Changing a minibinder against a Lactobacillus delbrueckii methylase

The starting design is a helical minibinder of 94 residues, lying against a mostly helical face of its target, a methylase from Lactobacillus delbrueckii. All structures and outcomes here are computed predictions, untested by experiment.

Target sequence: MQVALEGSTSVDNYEDRILLGLSSLYGIELMEDNYRMLRHNLYQTFAVNYLRGLKAKGQPEHGKPKVLKSAKTIIFANMVQGNTLTYKNVHDQPIVFSKWASYKQDGRIWVKRTTQTFESIVEGEQTDNGLVVPEDSQLDLFTDFDPDTHEVKSKDSYLQYKPVQIVDVYKEELVDTNKE

Starting binder: EIRFSYFFIDDDEEYEFYEEVMEEWPKEDRKRYYELMTQIFQIKMEIMELPPDDERVKELKKELKEVLSEFMKLNRKLEKVAERVERRRRRRSR

Structure prediction before any mutation:
């Protein structure tokens, strides 16, 4: 463990750790305005603390864009507008959070992003939400009406987030787990 | 106000709404709100850096619960301010 971390800069380690810390914060707001305020204030708090930490390390005060972009991605994934009594979001769908399973590789922190419903967390049920909410019904519909294709793609296609360094989560890269 | 918060708000109307709410919210409450949010963040970071069975994790979770309780009270005040500002802005847009 320590040997892998020796291959990275002190700034890289700091940036990985603050994003990992952010990934552990979850919130639900019912009203749209409260939801907007929560996201904005959380982002502002993260950014102030990030830049303060960089200044303490003798670094430029503006920080790295990808760290700030990844923080925004994490906040959007972890702060949800919804009803805690019904477990539904504003579109009458289950409230879904991202789970950020971290591991160390090549001196950096990597994450495997999966999803889990709020109901399963509260009730202690284990569900396999390792997949992004399927777009199969919409994708299959568009594929079925695509005039340029000779074949309809399999309806069993599932998208998962590609494991990435935590500073790169802003890219939201997906891979199809049903492809051979 | 911090420059980067303006940089990361993509919508001018959302930014104006945010500024109006924060200007109406008492400065003492605003300061405490950010202090608590920072404490929550720092406590979470400490917990994630410790082994799950570390004795400090139990104490940090207790501290987190107390900080969250106070934060939620202040967040409720902010929510009332935001609701008031939204109603006022809707009347102006007519």

The binder's third helix lays M37, F41, M45 and M48 along a largely nonpolar patch that includes target I18, L20, L22, L42 and F46. Its second helix covers target M37 and H40, and its fourth passes the acidic target residues E29 and D33. Each round alters the current lead, the best design so far.

Round 1 makes K44->L, E49->D and L78->I. Binder K44 hydrogen-bonds to the backbone of target S24, E49 forms a salt bridge with target R17, and L78 touches target M37. How does this look for binding? Very poor: predicted binding deteriorates sharply. No reliable pose emerges, so lost polar contacts are only a possible cause.

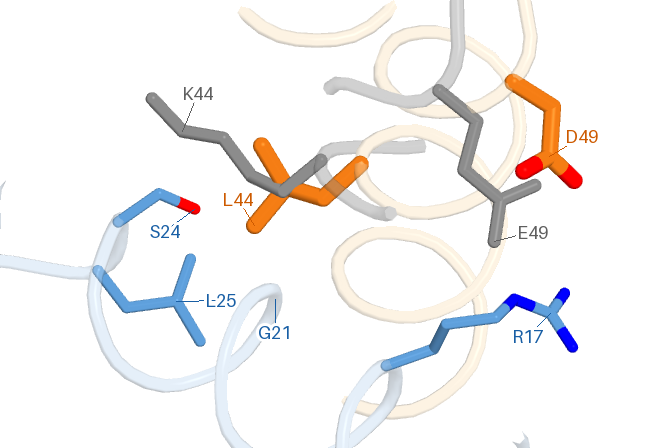
K44->L and E49->D on the earlier pose near target R17, S24 and L25, with old side chains gray, new ones orange and target residues blue. Here and below, any dashes link polar atoms that lie close in one sampled model; the text counts only contacts that most of the models share.

Round 2 makes V21->L, K44->I and E86->P, whose original side chains touch target M37, L25 and D33, respectively. Tighter or looser binding? Looser, by prediction. The binder sits differently, with I44 against target F118 and I121, L21 grazing target N34, and P86 without a steady partner. Proline may disturb the fourth helix, but its effect is not isolated.

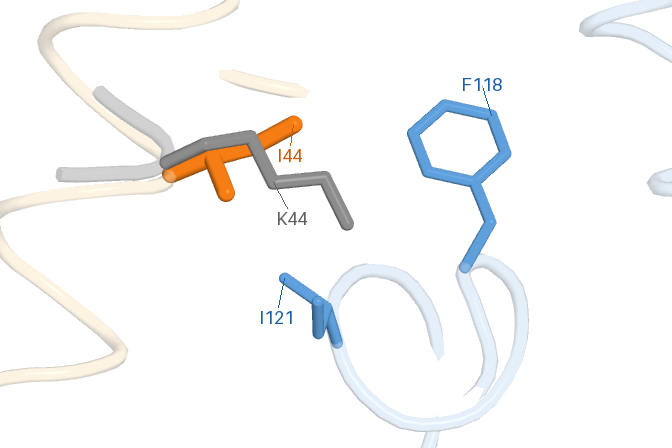
K44->I near target F118 and I121, with the old binder laid onto the new pose.

Round 3 makes N75->F, replacing a hydrogen-bond partner of target E29. Is this a stronger or weaker candidate? Much weaker, the prediction suggests, with no dependable pose. A bulky nonpolar ring probably suits this acidic neighborhood poorly.

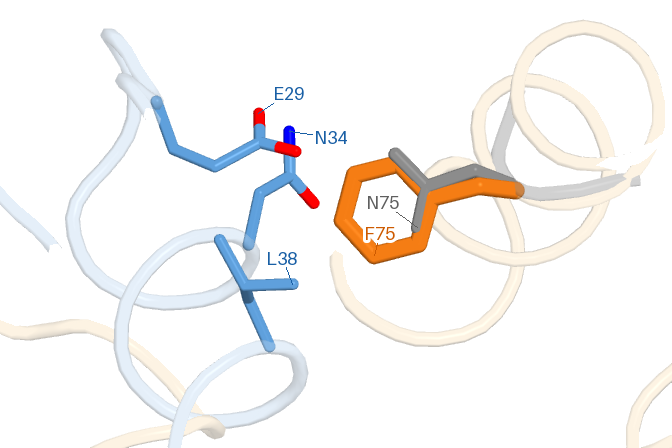
N75->F on the earlier pose, near target E29, N34 and L38.

Round 4 makes K44->L, M48->S and E79->R. Binder K44 touches target S24 and L25, M48 covers target L20 and S24, and E79 lies by target N34 and E29. Would binding suffer? Yes, predicted binding suffers badly. The pose is too uncertain to explain why, though serine would offer less packing surface than methionine.

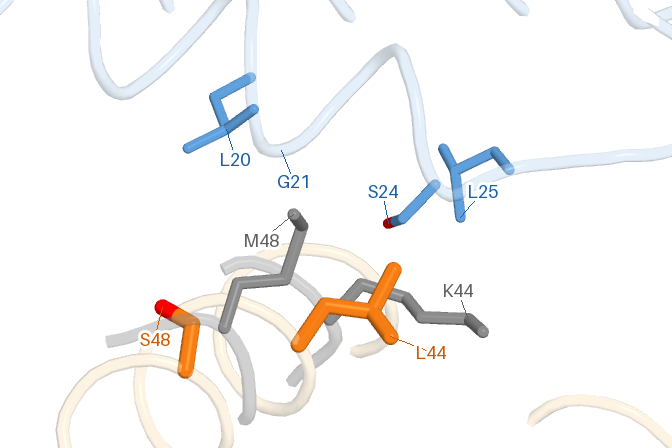
K44->L and M48->S on the earlier pose, near target L20, S24 and L25.

Round 5 makes I40->M, M45->I and F71->W. Binder I40 grazes target L25, M45 rests on target I18, and F71 has no steady partner. Is affinity likely to rise or fall? It is predicted to rise, and this becomes the current lead. I45 meets target I18 and G21, W71 reaches target L38, and M40 makes no lasting contact. Binder F8 also gains target F76. Broader nonpolar packing may explain the gain, which belongs to the changes jointly.

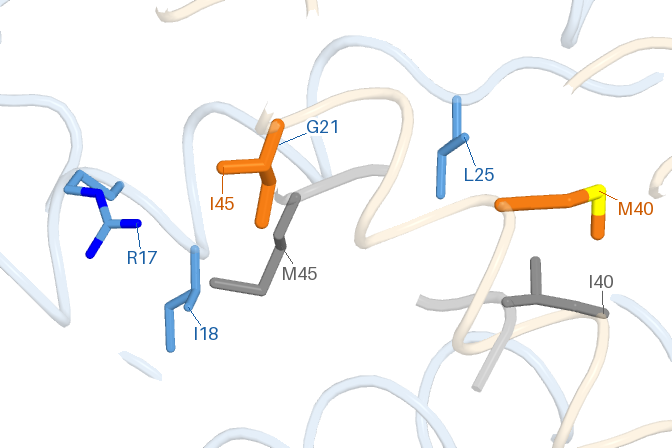
M45->I and I40->M near target I18, G21 and L25.

Round 6 makes E49->W at the salt bridge to target R17. Would you keep it or drop it? Drop it: modelled binding is far worse, with no trustworthy pose. Losing the charge pair, adding bulk, or both could be responsible.

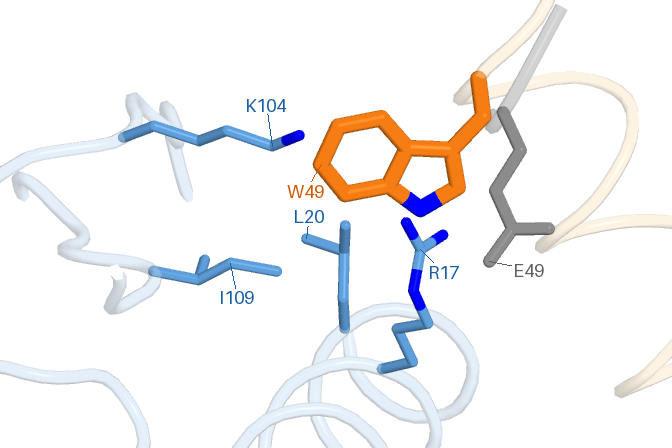
E49->W near target R17, L20, K104 and I109.

Round 7 makes E86->S, where the glutamate lies close to target D33. How does this look for binding? Promising: predicted binding improves, and the change is carried forward. S86 hydrogen-bonds to target D33, apparently turning repulsion between acids into a favorable contact.

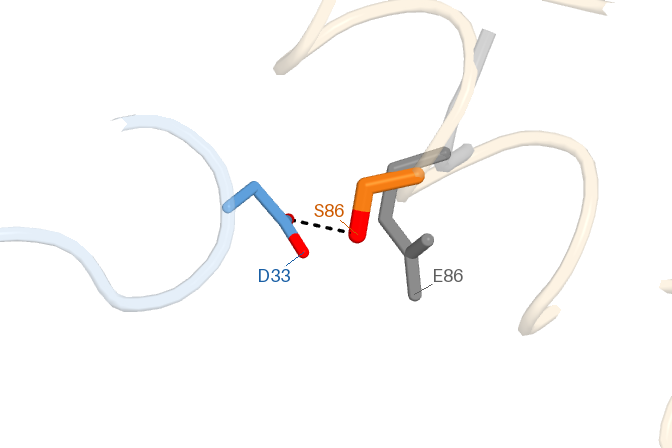
E86->S beside target D33.

Round 8 makes F8->D, replacing a ring that lies against target R39, Y43, K72 and I75. Tighter or looser? Tighter, as computed, so D8 joins the current lead. It forms a salt bridge with target K72, suggesting that an acid suits this basic patch. Contacts also shift elsewhere, with binder K44 leaving target S24 and L25 for T143.

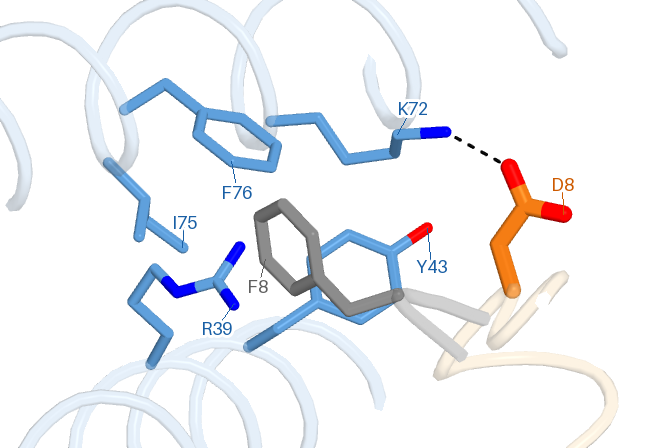
F8->D among target R39, Y43, K72, I75 and F76.

Round 9 makes T38->Y and E79->N. Binder T38 hydrogen-bonds to target N49, while E79 bonds to target Q138 near the target acids E29 and D140. Is the candidate stronger or weaker? Weaker, by prediction. Y38 touches target L5, N79 bonds to target E29, and the pose shifts, costing binder Y33 and Y34 their hydrogen bonds to target N41. Tyrosine may be too large here, though either change could contribute.

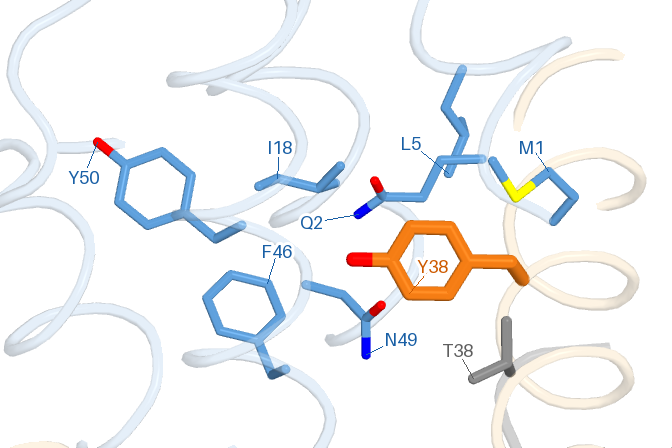
T38->Y near target L5, F46, N49 and Y50.

Round 10 makes F7->G, removing a ring that touches target R39, H40 and Y43. Would binding suffer? No, it is predicted to hold about steady, and the current lead stays. G7 has no lasting contact, but binder F4 now meets target Y43, perhaps compensating.

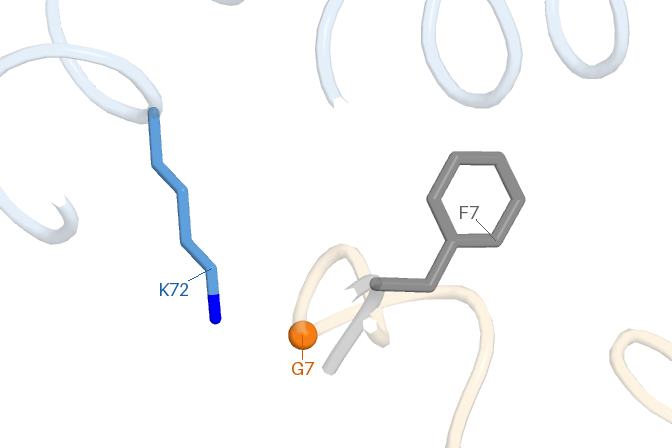
F7->G near target K72, with the old binder laid onto the new pose.

Round 11 makes Y33->H, L78->M and A82->Q. Binder Y33 hydrogen-bonds to target N41, L78 rests on target M37, and A82 brushes target N34 and M37. Is affinity likely to be gained or lost? A large loss is predicted. M78 and Q82 touch target M37, and Q82 bonds to target N34, but neither H33 nor binder Y34 bonds to target N41. Disturbing that cluster may outweigh the added contact.

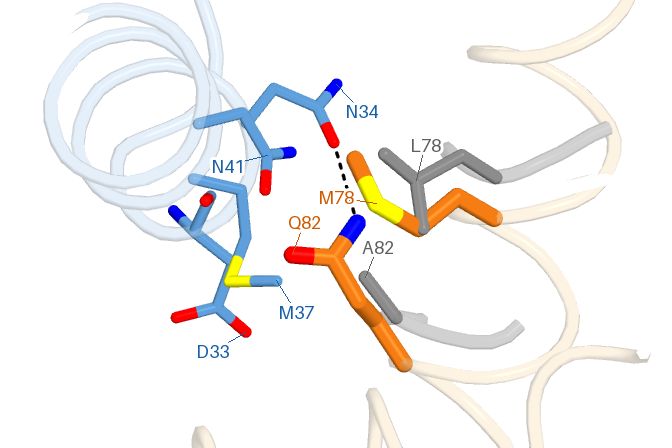
L78->M and A82->Q near target D33, N34, M37 and N41.

Round 12 makes I9->R in a loop that touches target H40. Keep it or drop it? Either way, predicted binding hardly shifts, and the current lead retains I9. R9 finds no steady partner, while the backbones of binder I2 and F4 bond to target Q44, possibly offsetting the loss.

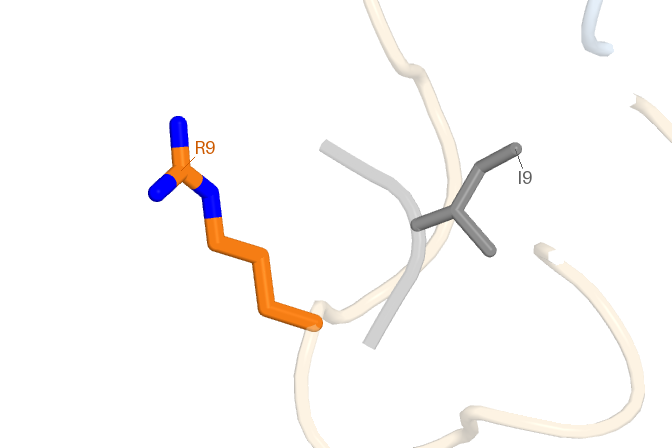
I9->R with the old binder laid onto the new pose and no target residue close enough to draw.

Round 13 makes Y6->H, E49->M and R76->E. Binder Y6 skims target Y43, while E49 and R76 form salt bridges with target R17 and D140, respectively. How does this look? Poor: modelled binding deteriorates. M49 still touches target R17, but H6 and E76 lack steady contacts. The lost charge pairs are a plausible cause.

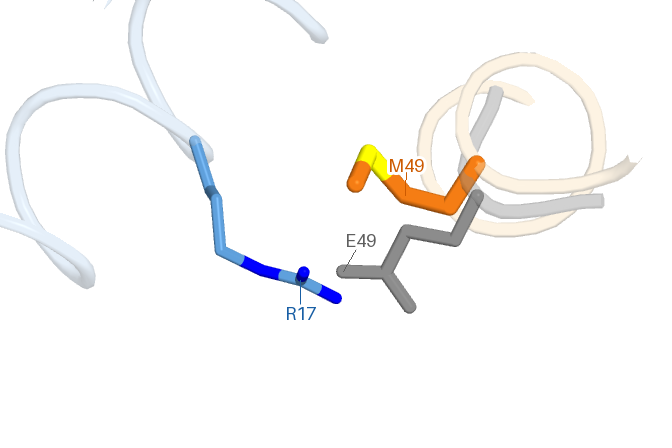
E49->M beside target R17.

Round 14 makes E14->D and E79->K. Binder E14 pairs with target R39 and hydrogen-bonds to target H40, while E79 bonds to target Q138 near target E29. Tighter or looser? Far looser, by prediction, even though D14 forms a salt bridge with target R36 and K79 with target E29. Losing the original bonds, along with packing such as binder W71 on target L38, may cost more than these pairs return.

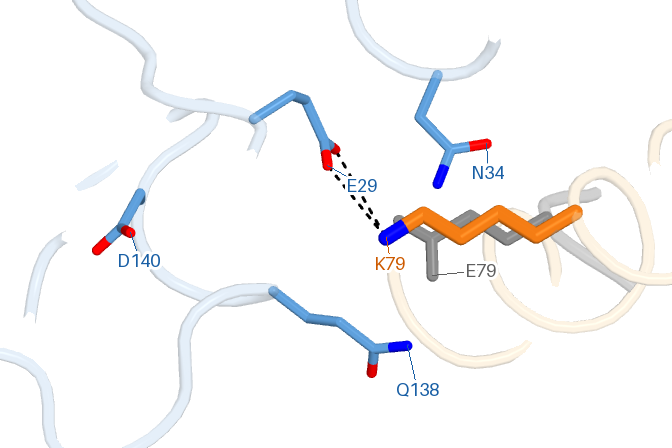
E79->K near target E29, N34, Q138 and D140.

Round 15 makes F17->W and Y34->F. Binder F17 covers target D33 and M37, while Y34 lies against target N41 and Q44, hydrogen-bonding to the former. Stronger or weaker? Stronger, the prediction suggests, and both changes are carried forward. W17 extends its contacts to target R36, and F34 keeps its packing without the hydrogen bond. The larger tryptophan ring may help, but neither change is tested alone.

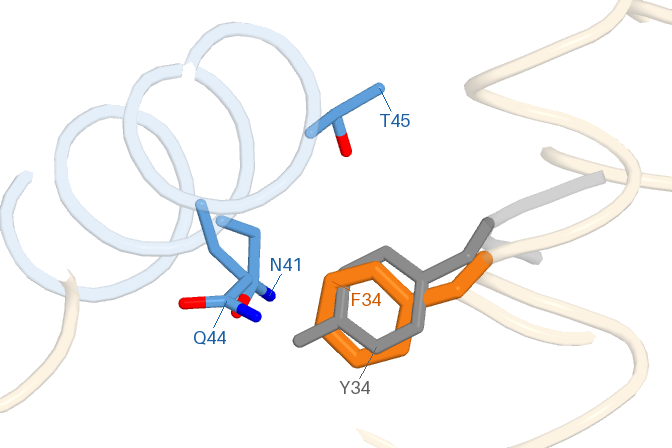
Y34->F near target N41, Q44 and T45.

Round 16 makes Y18->D, where the tyrosine lies on target M37 and H40 and hydrogen-bonds to target N41. Would binding suffer? Yes, severely in the prediction, and no convincing pose remains. A short, charged side chain probably replaces neither the ring's packing nor its reach.

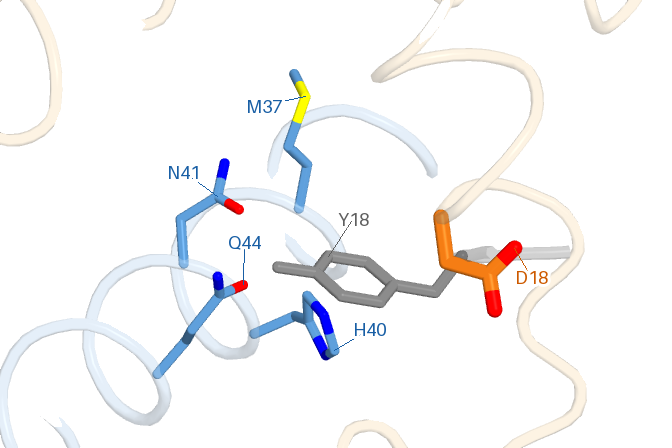
Y18->D near target M37, H40, N41 and Q44.

The best design comes from round 15 and is predicted to bind far better than the start. It carries F8->D, F17->W, Y34->F, I40->M, M45->I, F71->W and E86->S.

Final binder: EIRFSYFDIDDDEEYEWYEEVMEEWPKEDRKRYFELMTQMFQIKIEIMELPPDDERVKELKKELKEVLSEWMKLNRKLEKVAERVSRRRRRRSR

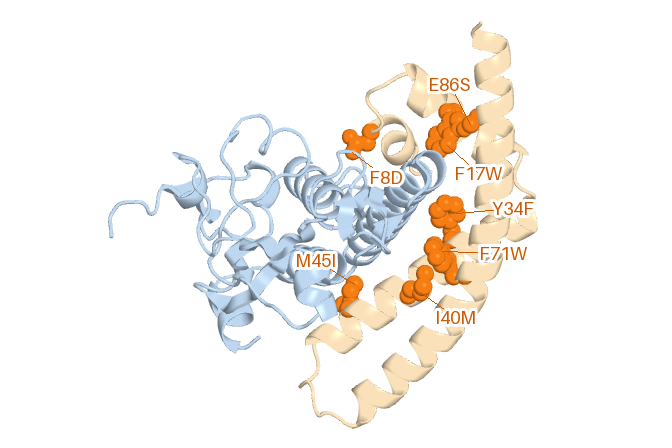
The final complex, with the target pale blue, the binder pale orange and side chains that differ from the start as orange spheres.

For this target, the predictions favor a nonpolar center with well-matched polar partners around it. Binder M37, F41, I45 and M48 cover the patch around target I18 and L42, although M37 and F41 are never varied. Binder W17, Y18, Y33 and F34 set aromatic rings around target M37 and N41, with the clearest evidence for Y18. Toward the edges, the predictions favor acids at binder positions 8 and 49, facing target K72 and R17, and a small hydrogen-bond donor at 86, facing target D33. Binder positions 7 and 9 tolerate the substitutions tried.

The predictions disfavor aspartate at binder position 18 and bulky rings at 49 or 75. Variants replacing binder K44, L78 or E79 also fare worse, though always alongside other changes, so keeping these residues is a cautious choice, even with E79 sitting beside a target acid.